The target was the STAS/SEC14 domain-containing protein from Shewanella.

Target sequence: MLMLLNEFSDNIVAVRLTNTVDSEDITSLLAEVQQRLQRYASVRIWYEFDKDFTSMTLGSLWEEATLSLFHLTDISRVVIISASEHSTGVANALAIMMPCQVEVFNAEQKTQARQWLVSDDKD

Starting nanobody, numbered sequentially along the chain: QVQLQESGGGLVEAGGSLRLSCLGSGLTLGDSIMGWFRQAPGKEREFVASISPGDDTTNYADSVKGRFTISRDNAKNTVYLQMSSLKPEDTAVYYCAGRRLDQRPVWGQGTQVTVSS

The predicted pose of the binder on its target:
């Protein structure tokens, strides 16, 4: 399940990932990013893995999205919050598939992660 | 040019072992998040294993945990996947992929692994 979070400015798409994240959830996320890109030149993403997260589809849907639906600069930064050893493996796979800077943090580093995600500095 | 080249695939009987290699050129693998992915015919590409830069923290898909080992040799700029106790379900094209800097990830061309029953 994918739930939108409303704790950042509108150019940031923030989601919490729980249990099984399927193709329908990913399609919803991609649609939300596209909608924000109608208002912003680029979008940043916050992925938060909850500790009851079990699985996520990481197949060709993500690859097609990054090659077909988005330009190289449409997603400018990604933060991934990992809650467990299991979610860290999925987080690393997701990070490989993103076309931009990605930082992976644990659940105790959320303040640092928020600061990095909203920063104007280029790393 | 940045390239990843897989090798070491082949045909092996169930219960057997193979070691895949991923050689990087134009990309320092020690500074990258590196991973192995696989795709069976008619299925989506799936995560197998990853290794983090710096401390070499490793992660595995549940389906391969305890049977597969990812490792890195920074002097050779090479990442390995040691596969043991292979099953027919492990039959797939195996891809090496890596990611560093604000650019698209780099994927290899893949190497076929076929596990006969």
């Amino acid at each position: 399940m994918l739930m939108l979070l409303n704790e950042f400015s509108d150019n940031i798409v923030a989601v919490r990932l729980t249990n099984t994240v399927d193709s329908e959830d990913i399609t919803s996320l991609l649609a939300e990013v596209q909608q924000r890109l109608q208002r912003y030149a680029s979008v940043r993403i916050w992925y938060e893995f909850d500790k009851d997260f079990t699985s996520m589809t990481l197949g060709s849907l993500w690859e097609e999205a990054t090659l077909s639906l988005f330009h190289l600069t449409d997603i400018s930064r990604v933060v991934i919050i990992s809650a467990s050893e299991h979610s860290t493996g999925v987080a690393n796979a997701l990070a490989i598939m993103m076309p931009c800077q990605v930082e992976v943090f644990n659940a105790e580093q959320k303040t640092q992660a928020r600061q990095w995600l909203v920063s104007d500095d280029k790393d | 040019q940045v390239q990843l080249q897989e090798s070491g695939g082949g045909l092996v009987e169930a219960g057997g072992s193979l070691r895949l290699s991923c050689l990087g050129s134009g990309l320092t693998l020690g500074d990258s998040i590196m991973g192995w992915f696989r795709q069976a015919p008619g299925k989506e590409r799936e995560f197998v294993a990853s290794i983090s830069p710096g401390d070499d923290t490793t992660n595995y898909a549940d389906s391969v945990k305890g049977r597969f080992t990812i490792s890195r040799d920074n002097a050779k700029n090479t990442v390995y996947l040691q596969m043991s106790s292979l099953k027919p379900e492990d039959t797939a094209v195996y891809y090496c992929a890596g990611r560093r800097l604000d650019q698209r990830p780099v994927w290899g061309q893949g190497t076929q692994v076929t596990v006969s029953s």

All structures and binding outcomes described here were computed rather than measured.

The first trial changed binder Ile33 to Leu in CDR1. The starting design had no reliable pose, so the isoleucine had no assignable contacts. Modelled binding rose, and the variant became the incumbent. Leu33 packed against the target's helical Asn92 and Ile96, suggesting that moving the side-chain branch away from the backbone gave a better fit.

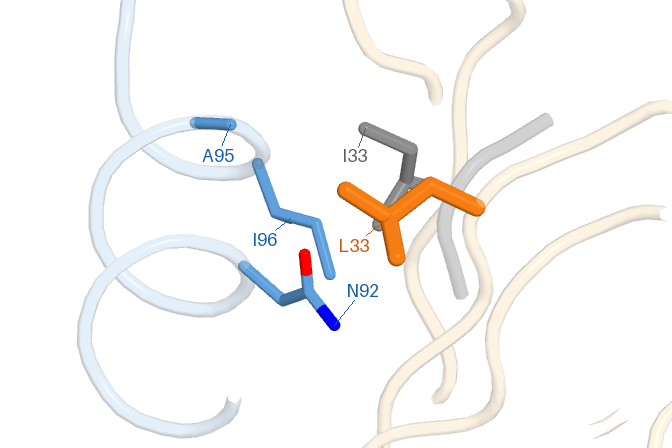
Binder Ile33 to Leu beside target Asn92, Ala95 and Ile96, with the old side chain gray, the new one orange and target residues blue. Throughout, dashed lines are the polar contacts of just the one model drawn; the description keeps to bonds found in a majority of the models.

The second trial combined Leu33 to Ser with Arg99 to Tyr, Arg104 to Ile and Pro105 to Ile in CDR3. Arg99 had hydrogen-bonded to the target backbone at Ala95, Met98 and Cys100, and Arg104 at Pro99, while Pro105 grazed the surface. Predicted binding turned sharply downward. No credible pose remained, possibly because the leucine packing and the arginine bonds were removed together.

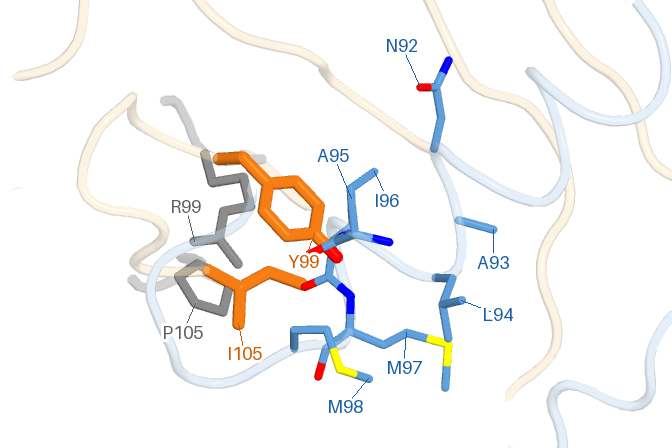
Arg99 to Tyr and Pro105 to Ile, overlaid on the earlier pose near target Ala95, Ile96 and Met98.

Next came Leu33 to Tyr, Gly35 to Gln, Ser50 to Thr and Ser52 to Gly. Gly35 had brushed target Ile96, Ser50 had lain near Gly89 and Asn92, and Ser52 had hydrogen-bonded to Asn92. Against the incumbent, predicted binding was far inferior. The variant could not be placed reliably; tyrosine and glutamine may have crowded the helix.

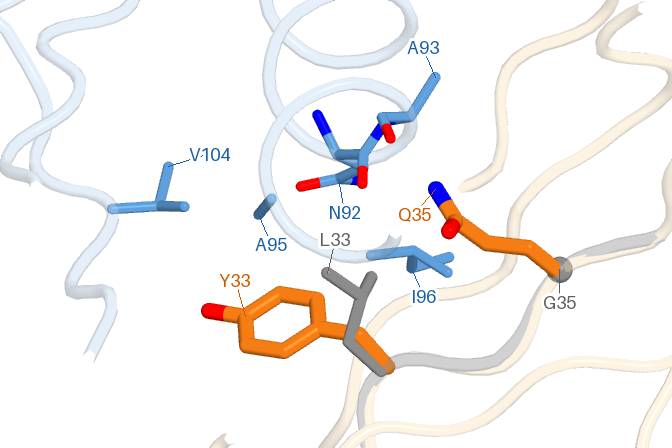
Leu33 to Tyr and Gly35 to Gln, overlaid on the earlier pose near target Asn92 and Ile96.

Arg104 to Ile was then tried alone, removing the donor to the backbone of target Pro99. Affinity was expected to stay about the same, and the incumbent stood. Ile104 only skimmed Pro99 and Cys100, while binder Asn59 gained hydrogen bonds to Asn92 and the Glu85 backbone. The arginine's bond was apparently dispensable.

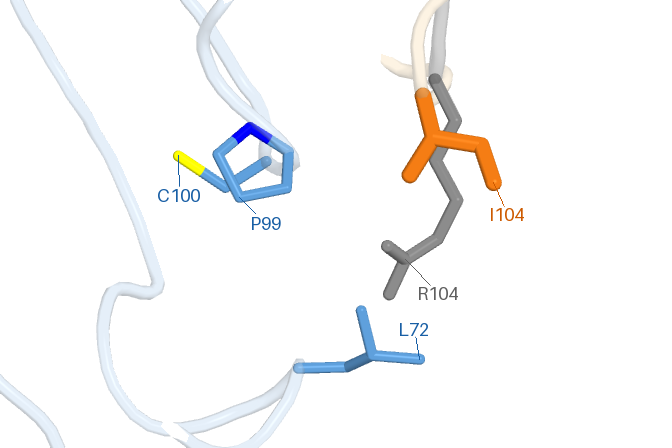
Arg104 to Ile near target Leu72, Pro99 and Cys100.

The fifth trial made Ser50 to Gly and Ser52 to Glu beside target Asn92, with Leu101 to Arg and Asp102 to Arg. Leu101 had shared a backbone hydrogen bond with target Val102, which Asp102 touched lightly. Predicted binding was impaired. Both arginines formed salt bridges with target Glu103 and Glu52 bonded to Asn92, but Gly50 lost contact and binder Arg99 lost its bond to Met98. The new charge pairs seemingly did not offset the losses.

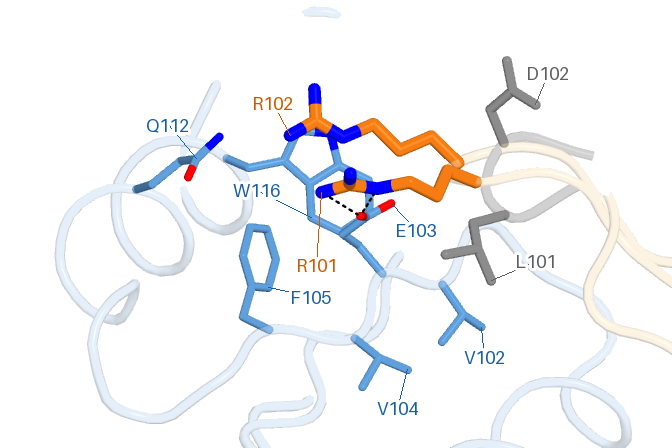
Leu101 to Arg and Asp102 to Arg near target Val102, Glu103 and Trp116.

Leu33 to Tyr returned with Ser52 to Leu, Arg99 to Gln and Asp102 to Ser, altering the residues that met target Asn92, Ile96, Val102 and the backbone around Met98. The prediction was a severe setback, with no dependable pose. Neutral, shorter glutamine may have been a poor substitute for arginine, although its effect was not isolated.

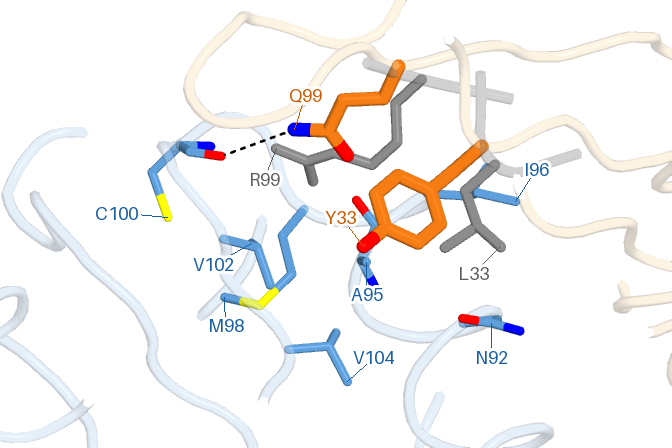
Arg99 to Gln and Leu33 to Tyr near target Asn92, Ile96, Met98 and Cys100.

The seventh trial paired Ser50 to Thr with Asn59 to Pro in CDR2. Ser50 had made only slight contact, and Asn59 had packed on target Gly89 and bonded to its backbone. Modelled binding rose, and both mutations entered the incumbent. Thr50 packed against and hydrogen-bonded to Asn92, Pro59 rested on Thr88 and Gly89, and binder Glu44 gained a bond to target Ser60. Compact side chains plausibly suited this shallow helical face, though the credit could not be divided.

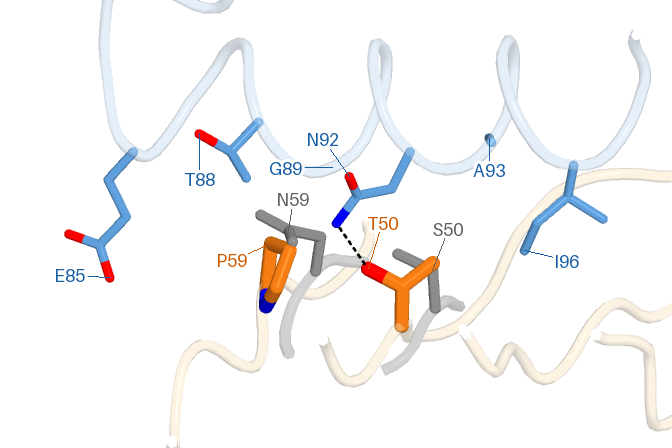
Asn59 to Pro and Ser50 to Thr against target Thr88, Gly89 and Asn92.

Pro105 to Glu replaced a residue in light contact with target Ile96 and Met98. The predicted direction was downward. Glu105 only brushed the stretch from Ile96 to Pro99, and the bond from binder Glu44 to Ser60 disappeared. A carboxylate was probably ill suited to this nonpolar patch.

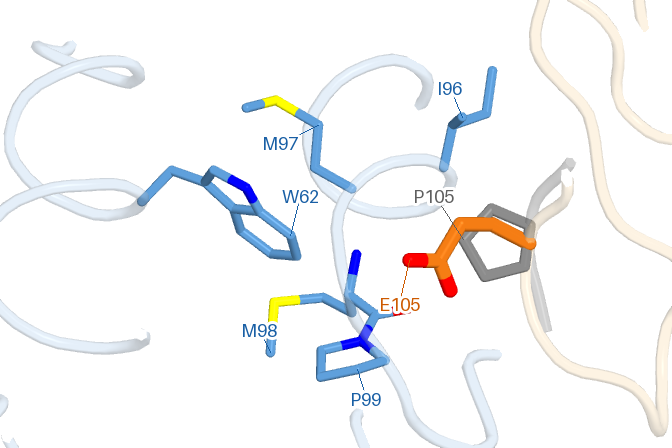
Pro105 to Glu near target Ile96, Met97, Met98 and Pro99.

Thr50 to Leu exchanged the side chain that packed on and bonded to target Asn92. Relative to the incumbent, computed binding was much inferior, and the pose became uncertain. Leucine lacks a hydroxyl and was probably too large for the space.

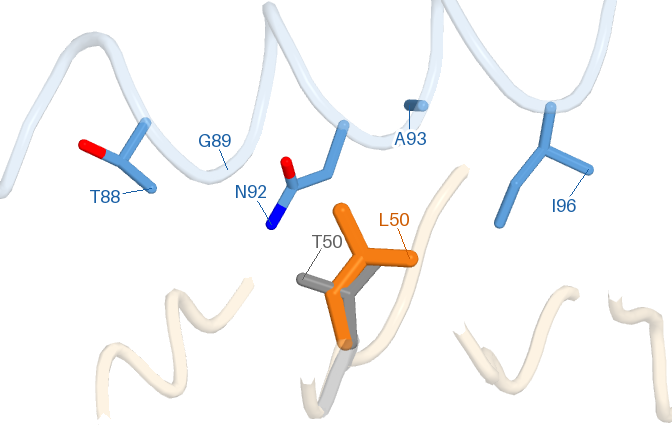
Thr50 to Leu, overlaid on the earlier pose near target Gly89, Asn92 and Ala93.

The tenth trial introduced Gly35 to Leu, Thr50 to Asn, Pro59 to Lys and Arg104 to Tyr. The first three positions faced the target helix from Thr88 to Ile96, while Arg104 now grazed Leu72 and Pro99. Affinity was expected to decrease steeply. No convincing complex emerged, perhaps because several closely fitting residues grew at once.

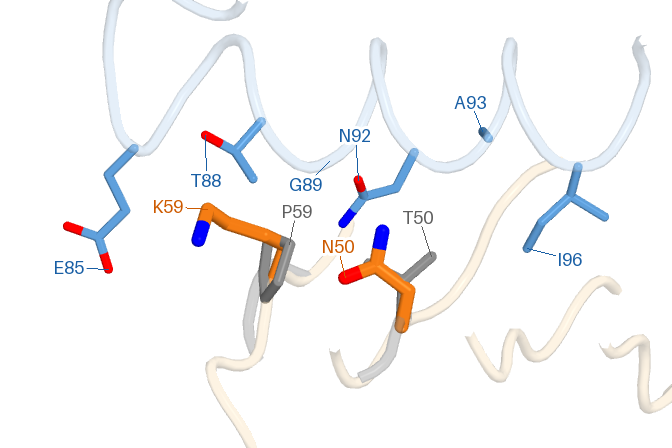
Pro59 to Lys and Thr50 to Asn, overlaid on the earlier pose near target Thr88, Gly89 and Asn92.

Arg99 to Lys was then paired with Gln103 to Leu. Besides its backbone bonds, Arg99 had packed on target Val102; Gln103 had no persistent contact. Predicted binding improved, making this the incumbent. Lys99 retained the bonds to Ala95, Met98 and Cys100 and packed on Ala95 and Ile96, while Leu103 covered Cys100 and Gln101. Binder Leu101 let go of Val102. Lysine's charge probably suited the carbonyls at the helix end, and leucine added packing, but neither was tested alone.

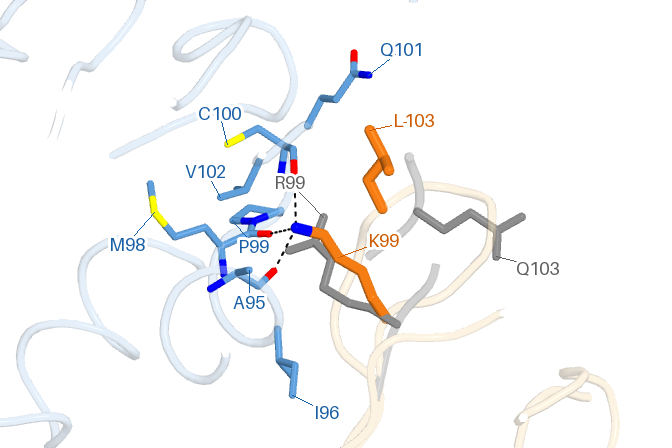
Arg99 to Lys and Gln103 to Leu near target Ala95, Met98, Cys100 and Gln101, with the old binder overlaid on the new pose.

Pro59 to Arg and Lys99 to Trp changed the residues on target Thr88 and Gly89 and at the helix end. This was a major predicted setback, leaving no trustworthy pose. Tryptophan could hardly have reproduced lysine's bonding, and arginine may have disrupted the close fit of proline.

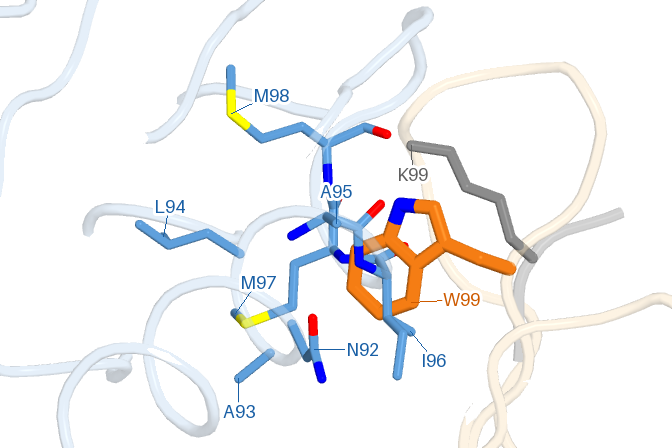
Lys99 to Trp, overlaid on the earlier pose near target Ala95, Ile96 and Met98.

Leu29 to Val and Asp31 to Arg altered CDR1 residues with no lasting target contact. Modelled binding held steady, and neither was kept. The new side chains also stayed clear of the target, which likely explained why even a charge reversal mattered little.

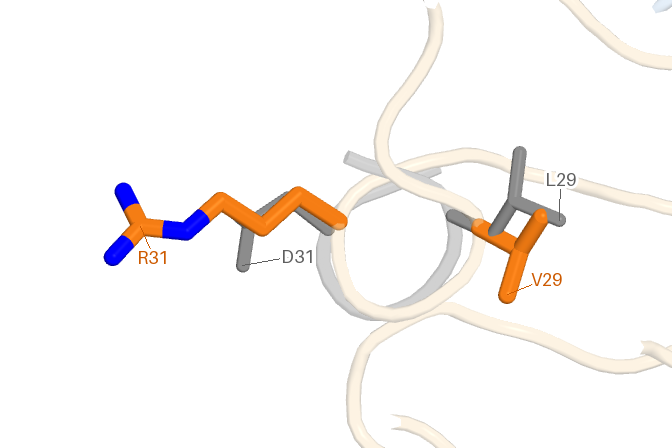
Leu29 to Val and Asp31 to Arg, with no target residue close enough to draw.

Leu29 to Val was next made alone at that noncontacting position. Predicted binding moved in neither direction, and the incumbent remained. Val29 made no steady contact, and binder Arg104 lost its packing on target Leu72 without evident cost.

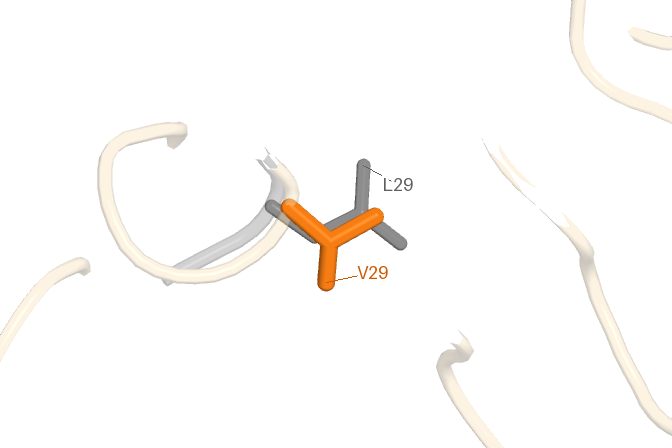
Leu29 to Val, with no target residue within drawing range.

The fifteenth trial made Leu33 to Thr and Arg104 to Ser. Leu33 had packed on target Asn92, Ala95 and Ile96, and Arg104 on Leu72. Computed binding was inferior to the incumbent's. Thr33 no longer reached Ala95, Ser104 lost contact, and binder Leu103 left Cys100 and Gln101. Threonine, branched near the backbone like the original isoleucine, may have fitted less well, though the serine could also have contributed.

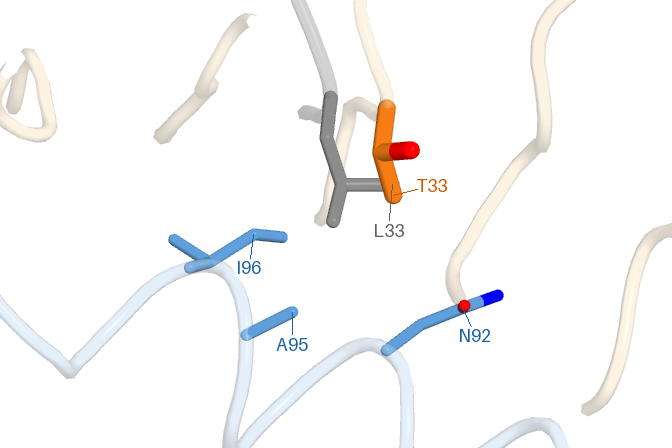
Leu33 to Thr beside target Asn92, Ala95 and Ile96.

Gly35 to Ser and Pro59 to Thr modified the residues near target Ile96 and on Thr88 and Gly89. Affinity was expected to fall greatly, and no reliable pose was found. Every variant that replaced Gly35 had failed similarly, suggesting little room there, but so had every variant that replaced Pro59.

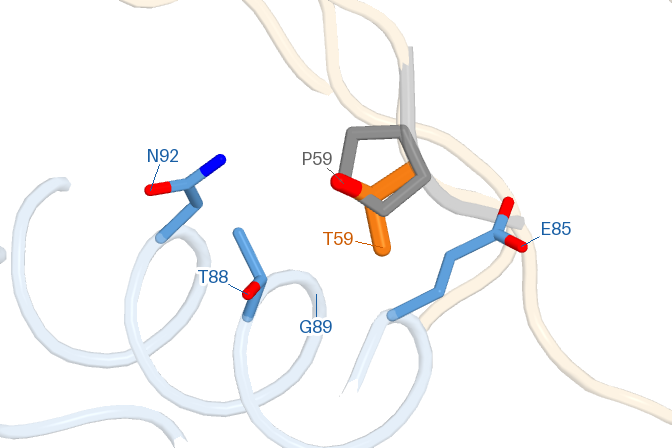
Pro59 to Thr, overlaid on the earlier pose near target Thr88 and Gly89.

The seventeenth trial combined Asp56 to Gly, Arg100 to Asp, Asp102 to Ser and Arg104 to Ile. Only Arg104 had a steady contact, with target Leu72. Predicted binding improved, and all four joined the incumbent. None of the new residues held a contact, although binder Glu44 gained a bond to the Ser60 backbone and Pro105 packed on Ile96. The contacts did not clearly explain the gain.

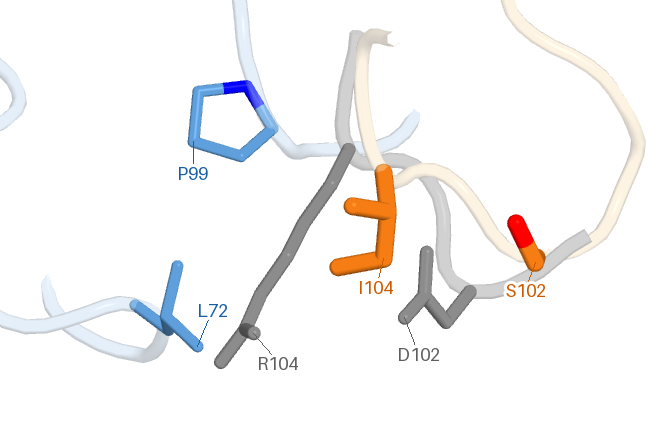
Arg104 to Ile and Asp102 to Ser near target Leu72 and Pro99.

Thr50 to Tyr again replaced the hydrogen-bonding partner of target Asn92. The model indicated a large setback. Tyr50 packed on Asn92 and Ile96 without that bond, while binder Leu33 lost both residues and Phe47 lost target Val90. The ring probably displaced its neighbours from the helix.

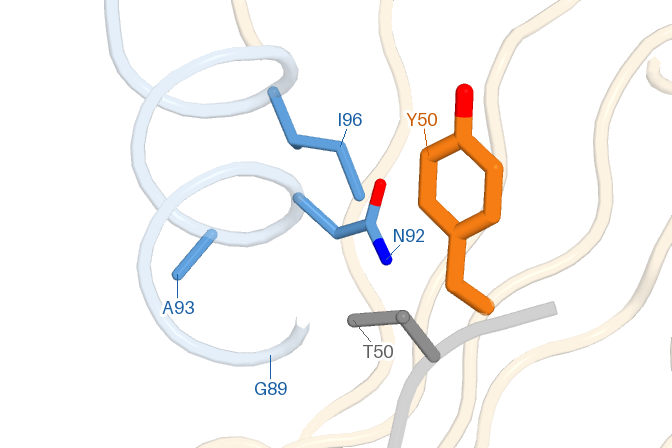
Thr50 to Tyr near target Gly89, Asn92 and Ile96.

The best design was therefore that of the seventeenth trial, which had a confidently modelled interface and far better predicted binding than the start.

Final sequence: QVQLQESGGGLVEAGGSLRLSCLGSGLTLGDSLMGWFRQAPGKEREFVATISPGDGTTPYADSVKGRFTISRDNAKNTVYLQMSSLKPEDTAVYYCAGKDLSLIPVWGQGTQVTVSS

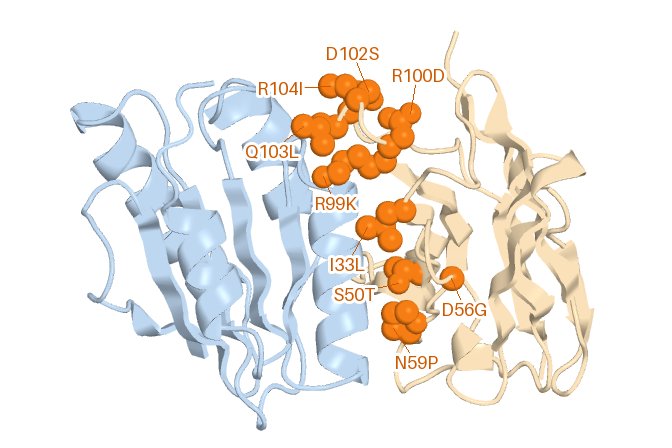
The final complex, with the target pale blue, the binder pale orange and side chains differing from the start as orange spheres.

Overall, the predictions favored a close fit along the target helix from Glu85 to Met97 and the loop after it. On the binder, this meant leucine at 33 against Asn92 and Ile96, a small hydroxyl-bearing threonine at 50 for Asn92, proline at 59 over Thr88 and Gly89, and glycine retained at 35. A positively charged donor at 99, lysine in the best design, engaged the backbone at the helix end, with nonpolar Leu103 and Pro105 covering the adjoining surface.

The binder's unmutated framework completed the modelled interface. Phe37, Phe47 and Trp107 packed on the helix, Glu44 bonded to target Ser60, and Arg45 and Lys65 formed salt bridges with target Glu63 and Glu85. The predictions most clearly disfavored bulk at binder position 50 and glutamate at 105. On the weaker evidence of combined mutations, they also disfavored replacing Leu33, Gly35 or Pro59, or removing the charge at 99.